User: The target is a minor capsid protein from Bacillaceae.

Target sequence: MVKPIPKNLLIHTVTHEPYEEGGGWDEPESSEPVTIERVLVQPASALRRNSNADRIEAENVLFVDRANSSAFPDIKAKDTVKFDGKSHEVHKVNKQYAFGPKPHHIEVELV

Starting binder sequence: DEEEEEEYEYYMFLFKEYLDDLFKKFGDEKLKKRLIAVVARKYKTAESLVSFAEKFEKAINSTDDPKEYIKEFVKNN

A model of the two together, with the target as the first chain:
Amino acid sequence: MVKPIPKNLLIHTVTHEPYEEGGGWDEPESSEPVTIERVLVQPASALRRNSNADRIEAENVLFVDRANSSAFPDIKAKDTVKFDGKSHEVHKVNKQYAFGPKPHHIEVELV
Amino acid sequence: DEEEEEEYEYYMFLFKEYLDDLFKKFGDEKLKKRLIAVVARKYKTAESLVSFAEKFEKAINSTDDPKEYIKEFVKNN
Repeated sequence: MVKPIPKNLLIHTVTHEPYEEGGGWDEPESSEPVTIERVLVQPASALRRNSNADRIEAENVLFVDRANSSAFPDIKAKDTVKFDGKSHEVHKVNKQYAFGPKPHHIEVELV
Repeated sequence: DEEEEEEYEYYMFLFKEYLDDLFKKFGDEKLKKRLIAVVARKYKTAESLVSFAEKFEKAINSTDDPKEYIKEFVKNN
């Protein structure tokens, strides 16, 4: 059983910007950024020391919680996440389930 | 402790959301509330709640009549 992230650790805010695949000159009007409050951004090095995640190749991992974060957007590879004035590219999204068809949180690897 | 209560309330929220989606097919709000009350009474830890919810989902997916399954479960407590 994957435990939920404690609410008191969800202290960060990020902005998610979907990737527009339609080409360089196409307007990204359908790509609305979403500010997500109550998330957690951790350096991947801290995760490797504290878990079996020694194969994470990202700099940071973003944790978004369906119940506790202010939004739960469909974050995909190549999307942009802005945190602390810096933009990161989404490398991989890992979905974590307990029961039912919806994940209870996602782990977003940022490069 | 406070972390255990938070974990329990978290999974209870997820279970209630699962039931909301399930009961859109049945349209029986009273049965849903009775089921929630039974589960809350019987399962007091996050581990027991999740274990039950996993079995409940499997049973729901296996039966020809999920609503009748739920009625029998609630009746038997």

All structures and binding effects discussed here are computed, and none is measured.

What's the likely effect of Glu47Asp in the binder?

Advisor: Likely no real change. Binder position 47, in helix 3, only grazes the target's Met1 as either Glu or Asp, so shortening the side chain has little to disturb. The starting sequence remains the working design.

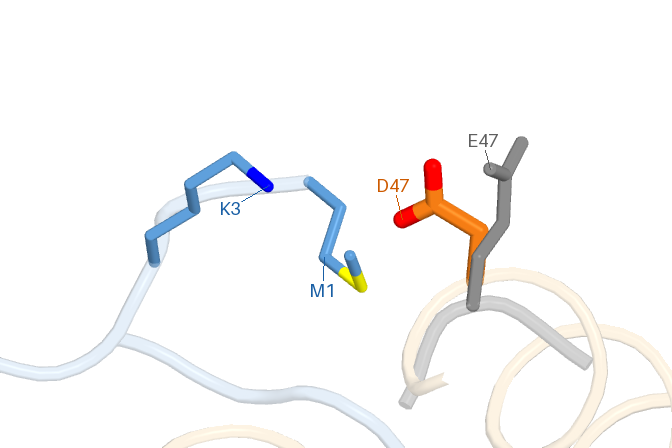
Glu47Asp near target Met1 and Lys3, with the old side chain gray, the new one orange and target residues blue. Throughout, dashed lines are the polar contacts of just the one model drawn; the description keeps to bonds found in a majority of the models.

User: Characterise the binding outcome of Glu6Lys + Tyr10Leu + Glu54Gln.

Advisor: Impaired binding is predicted, with no reliable placement on the target. In the working design, helix 1's Tyr10 packs against target Pro4, Asp65, Ala67 and His104 and hydrogen bonds to Asp65 and His104. Glu6 bonds to the target's Lys7 backbone, while Glu54 hardly makes contact. Leucine lacks tyrosine's ring and hydroxyl, making it a suspect, but the three effects cannot be separated. The variant is dropped.

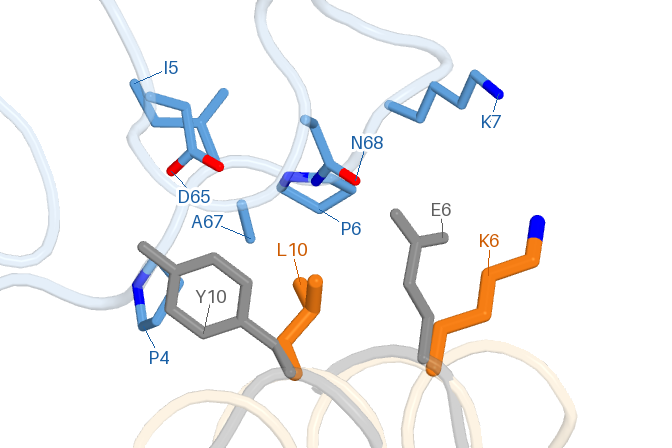
Tyr10Leu and Glu6Lys with target Pro4, Lys7, Asp65 and Ala67.

User: What is the expected affinity change for Tyr11Asp + Glu17Leu?

Advisor: A predicted decrease, so neither is kept. Both sit in helix 1: Tyr11 rests against target Met1, Pro4 and Ala98 and hydrogen bonds to the Val2 backbone, and Glu17 forms a salt bridge with target Arg66. The variant's pose is uncertain, but charge on a nonpolar patch and a lost charge pair could each hurt.

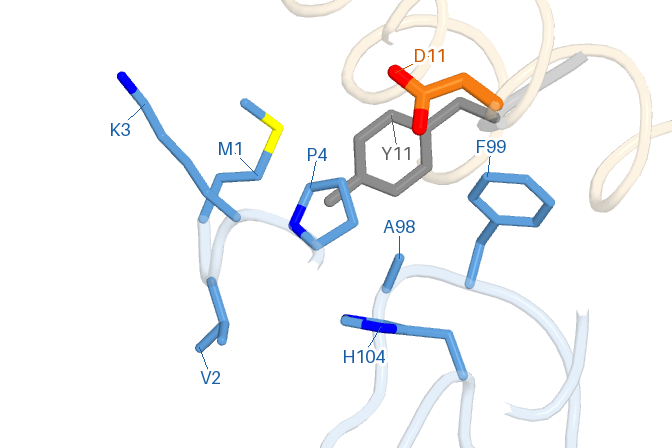
Tyr11Asp laid onto the earlier design's pose, with target Met1, Val2, Pro4 and Ala98.

User: If I introduce Ser51Asp, what happens to binding?

Advisor: Predicted binding stays put, and so does the working design. Neither Ser nor Asp at this helix 3 position keeps contact with the target, so the added charge has no evident partner there.

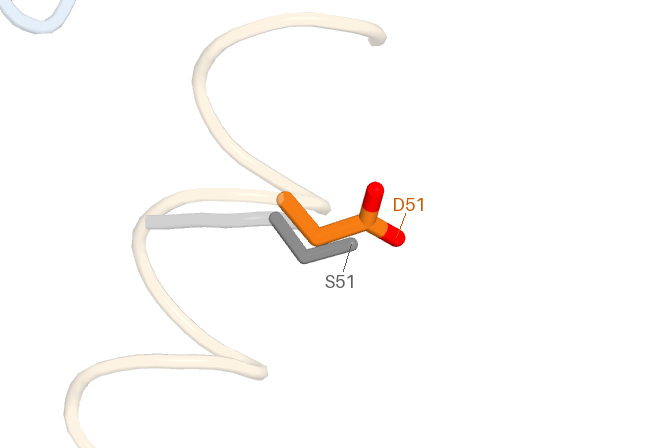
Ser51Asp, with no target residue close enough to draw.

User: Would the Tyr11Lys variant outcompete the working design for the target?

Advisor: No, it is predicted to lose. This substitution alone leaves the binder without a dependable pose. Lysine is long, but it is flexible and charged, and probably cannot replace a flat ring against target Met1, Pro4 and Ala98. Tyr11 stays.

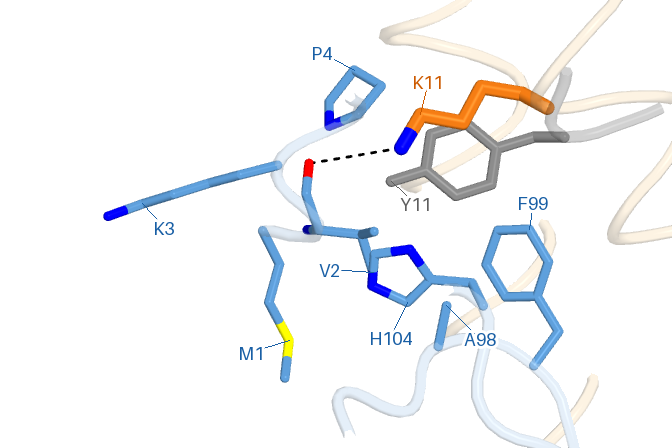
Tyr11Lys with target Met1, Val2, Pro4 and Ala98.

User: What's the likely effect of Glu54Gln by itself?

Advisor: Likely a gain in binding. In helix 3, Glu54 only brushes target Ala98 and Phe99, whereas Gln54 hydrogen bonds to the Ala98 backbone. An amide can donate a hydrogen bond where a charged carboxylate cannot, which plausibly explains the gain. It also suggests that the earlier triple variant suffered from its changes at binder position 6, 10 or both. Gln54 joins the working design.

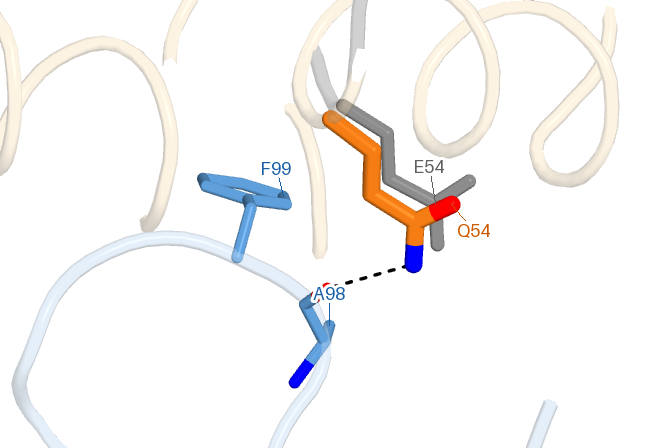
Glu54Gln beside target Ala98 and Phe99.

User: Characterise the binding outcome of Lys67Leu.

Advisor: Essentially unchanged binding, by prediction. The binder's position 67 is in helix 4 and has no lasting target contact with either residue. The substitution is not carried forward.

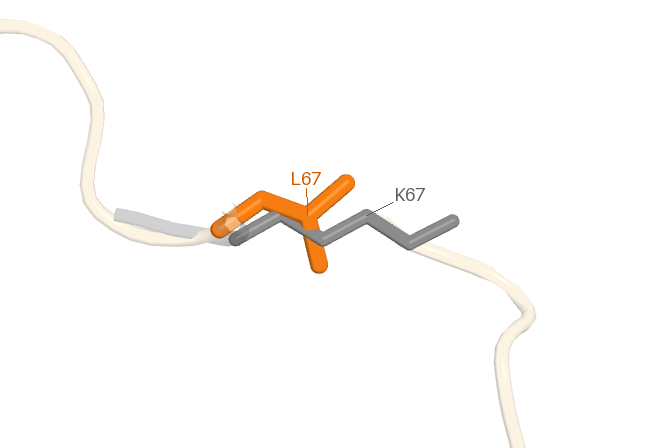
Lys67Leu, with no target residue within drawing range.

User: What is the expected affinity change for Tyr11Ile + Val50Leu?

Advisor: A decrease is expected, and the binder's placement becomes uncertain. Val50, in helix 3, sits against target Met1 and Phe99, adjoining the patch Tyr11 covers. Both replacements are hydrophobic, so greasiness alone seems insufficient. Isoleucine may cover too little of the ring's footprint, or leucine may crowd its neighbours. Both are set aside.

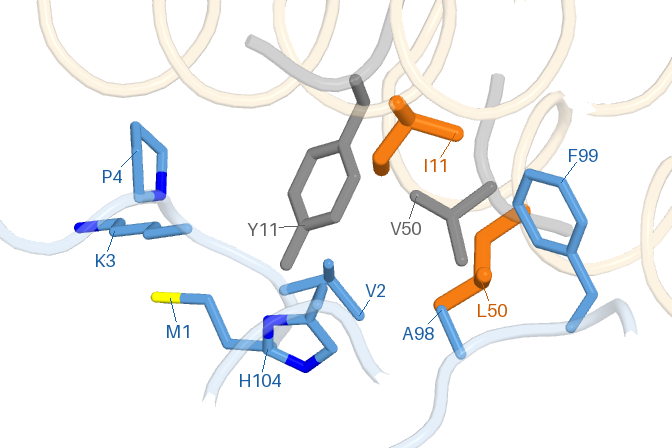
Tyr11Ile and Val50Leu with target Met1, Pro4, Ala98 and Phe99.

User: What happens to binding if I introduce Glu17Val + Asp21Arg + Glu47His?

Advisor: Predicted binding decreases sharply, and no trustworthy pose emerges. On helix 1, Glu17 and Asp21 form salt bridges with target Arg66 and Lys102 respectively. The variant removes both acids and puts a positive charge where it could repel Lys102. That seems a likelier cause than changing the peripheral Glu47, though none is tested alone. The working design stands.

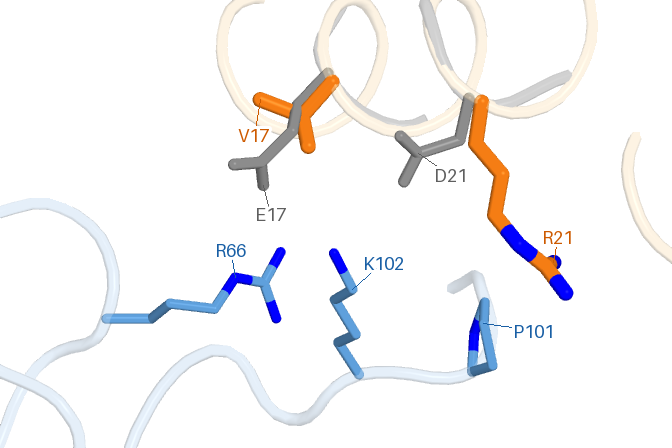
Asp21Arg and Glu17Val laid onto the earlier design's pose, with target Arg66, Pro101 and Lys102.

User: Would Glu6Gln + Glu29Lys + Gln54Glu outcompete the working design?

Advisor: No, the prediction is that it would lose. Gln6 gives up Glu6's hydrogen bond to the target's Lys7 backbone, and Glu54 gives up the bond to the Ala98 backbone. Position 29, in binder helix 2, stays out of contact. Since Glu54Gln helps on its own, reversing it probably explains at least part of the loss. None is adopted.

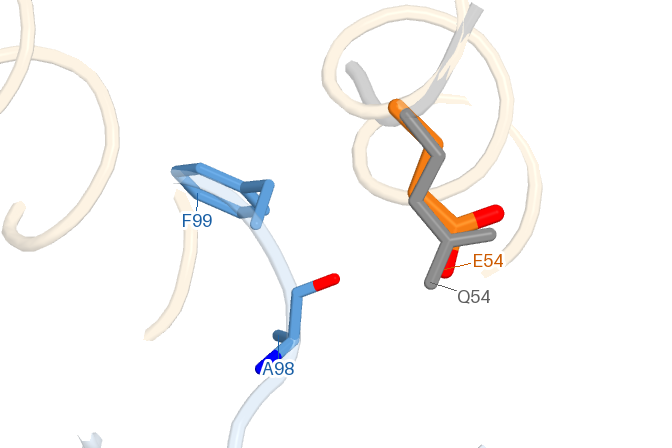
Gln54Glu beside target Ala98 and Phe99.

User: What's the likely effect of Tyr11Gln + Ala53Glu?

Advisor: Likely a large loss in binding, with no convincing docked arrangement. Ala53, in helix 3, lies against the target's Phe99. Glutamate would bring bulk and charge to that ring, while Gln11 removes the aromatic surface facing target Pro4 and Ala98. Either could be costly, and both are discarded.

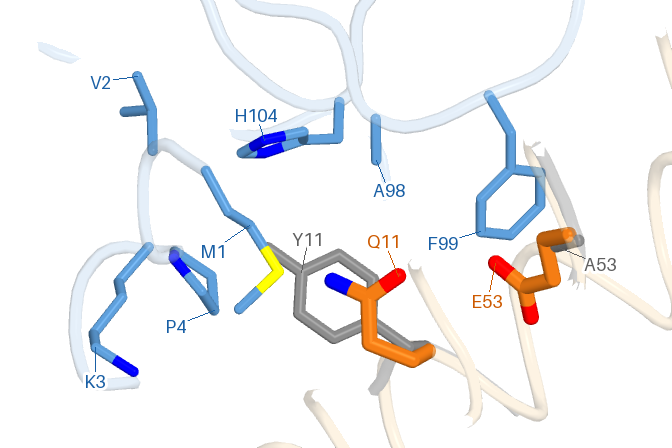
Tyr11Gln and Ala53Glu laid onto the earlier design's pose, with target Pro4, Ala98 and Phe99.

User: Characterise the binding outcome of Glu6Asp + Phe15Asn.

Advisor: Severely impaired binding is predicted, and the pose is unresolved. Phe15, in helix 1, also presses on target Phe99, and a small polar asparagine would probably leave that ring less covered. The shorter Asp6 might also fall short of the target's Lys7 backbone. The working design keeps Glu6 and Phe15.

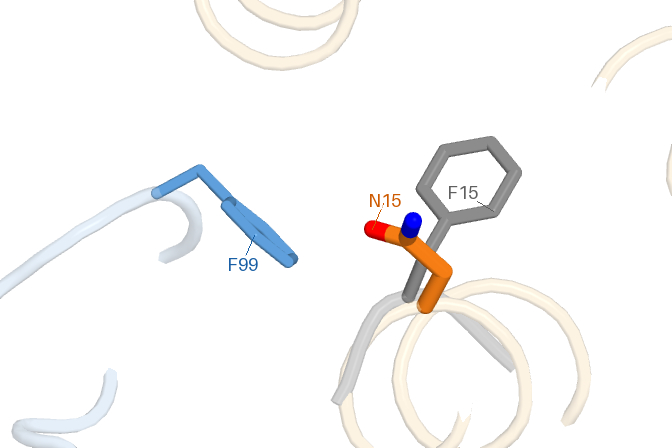
Phe15Asn laid onto the earlier design's pose, with target Phe99.

User: What is the expected affinity change for Asp1Ser + Phe13Lys?

Advisor: A predicted increase. The binder's first residue makes no steady contact either way, and Lys13, in helix 1, lies against target Ala67 as Phe13 does. Elsewhere, Glu7 loses its packing on target Pro4, and Tyr11 loses its bond to the target's Val2 backbone. These contacts do not explain the gain, though both substitutions make an acidic binder less negative. The pair enters the working design.

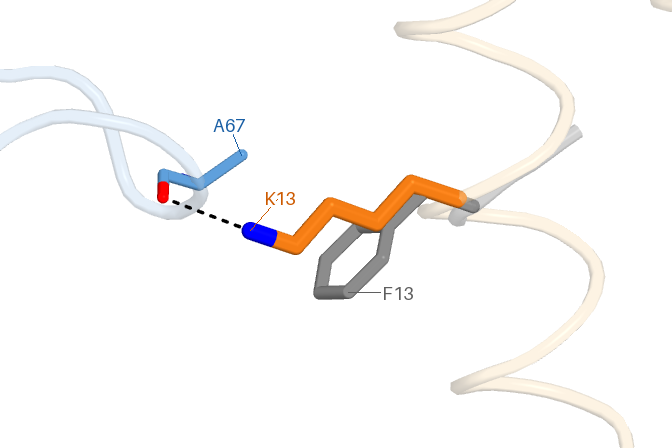
Phe13Lys beside target Ala67.

User: Suppose I introduce Tyr10Leu + Ala53Met. What happens to binding?

Advisor: Binding decreases greatly in the prediction, leaving no credible pose. Leucine cannot supply Tyr10's side-chain hydrogen bond to target Asp65 or its broad packing across Pro4, Ala67 and His104. Methionine, like glutamate earlier, may be too large for Ala53's place against target Phe99. The blame cannot be divided, and neither is retained.

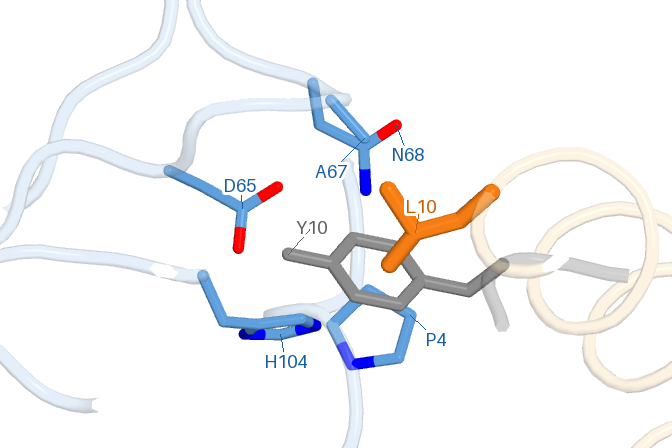
Tyr10Leu with target Pro4, Asp65, Ala67 and His104.

User: Would Tyr11Trp + Phe26Leu + Glu57Asp outcompete the working design?

Advisor: Yes, it is predicted to. Tyr11 now packs on target Pro4 and Ala98, and Trp11 extends that contact to Phe99 and His104. Position 26, in binder helix 1, stays clear of the target. In helix 3, Asp57 only skims target Gly100, losing Glu57's packing and backbone hydrogen bond there. Binder Glu7 regains target Pro4, while binder Leu14 and Val50 lose their packing on Phe99.

The larger ring is the most plausible source of the gain and fits the losses seen with nonaromatic residues at 11, but it is not isolated. All three are carried forward.

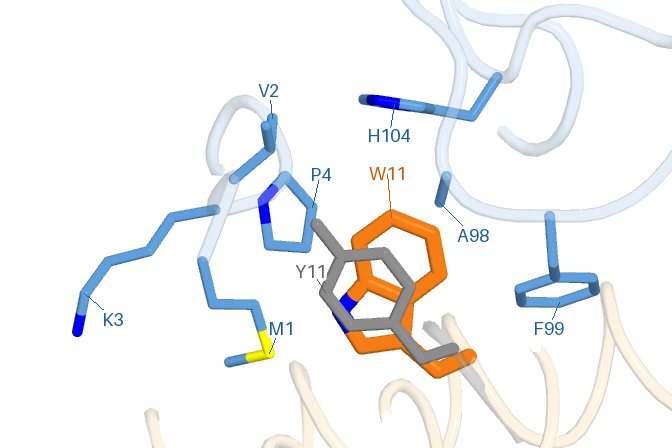
Tyr11Trp with target Pro4, Ala98, Phe99 and His104.

User: What's the likely effect of Lys13Phe + Phe15Arg + Glu47Lys?

Advisor: Likely a steep loss in binding, without a settled pose. Lys13 by now hydrogen bonds to the target's Ala67 backbone, which a phenylalanine side chain cannot do. Still, earlier designs dock with Phe13, and Glu47 scarcely reaches target Met1. Suspicion therefore falls mainly on Arg15, which replaces a nonpolar partner of target Phe99 with a charged one. The variant is not kept.

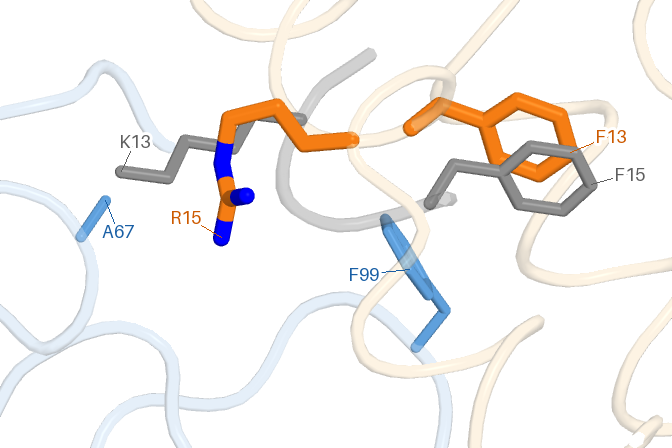
Phe15Arg and Lys13Phe laid onto the earlier design's pose, with target Ala67 and Phe99.

User: Characterise the binding outcome of Glu72Asn.

Advisor: Predicted binding is about the same. This helix 4 position has no persistent target contact before or after, so the working design keeps Glu72.

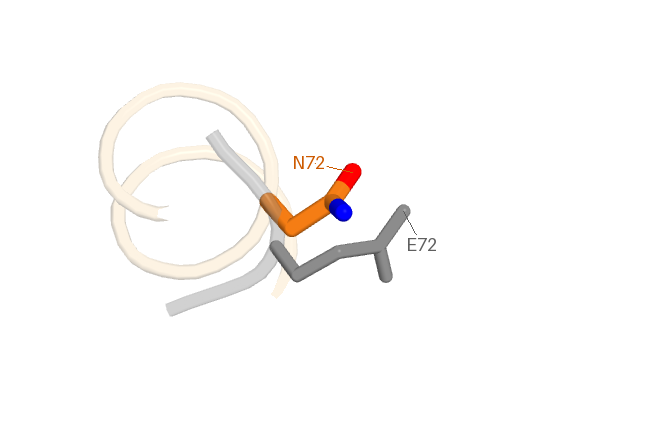
Glu72Asn, with no target residue near enough to show.

User: Which design is best overall, and what does this target want from a binder?

Advisor: The best carries Asp1Ser + Tyr11Trp + Phe13Lys + Phe26Leu + Glu54Gln + Glu57Asp. It is predicted to bind far better than the start, with a confidently modelled interface.

Final sequence: SEEEEEEYEYWMKLFKEYLDDLFKKLGDEKLKKRLIAVVARKYKTAESLVSFAQKFDKAINSTDDPKEYIKEFVKNN

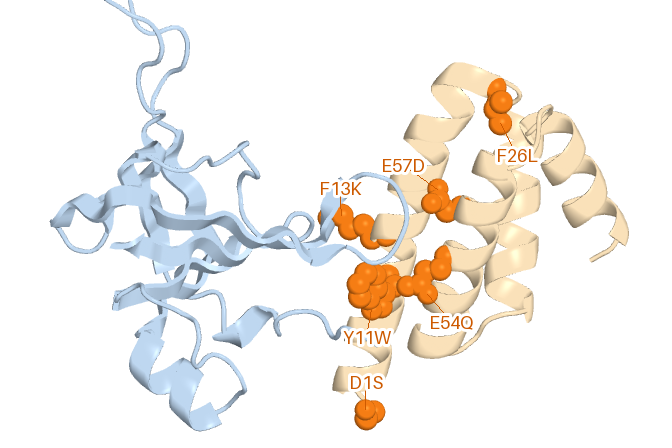
The whole final complex, with the target pale blue, the binder pale orange and side chains that differ from the start as orange spheres.

The predictions favor an aromatic face on binder helix 1. Tyr10 combines packing with hydrogen bonds to target Asp65 and the His104 backbone. A large ring at 11, tryptophan in the best design, spans target Pro4, Ala98, Phe99 and His104, with binder Leu14 also against His104. Binder Phe15 and Tyr18 flank target Phe99, and helix 3 adds a small Ala53 against that ring and Val50 against target Met1.

Around this core, they favor acids at binder positions 17 and 21 for target Arg66 and Lys102, along with side chains that bond to the target's backbone: Glu6 to Lys7, Lys13 to Ala67 and Gln54 to Ala98. Of these, only Gln54 has its benefit shown by a single substitution.

They disfavor nonaromatic residues at binder positions 10, 11 and 15, added bulk at 53, and removal of the salt-bridging acids, although most of that evidence comes from combined substitutions. The single changes at binder positions 47, 51, 67 and 72, at or beyond the edge of the interface, make little predicted difference.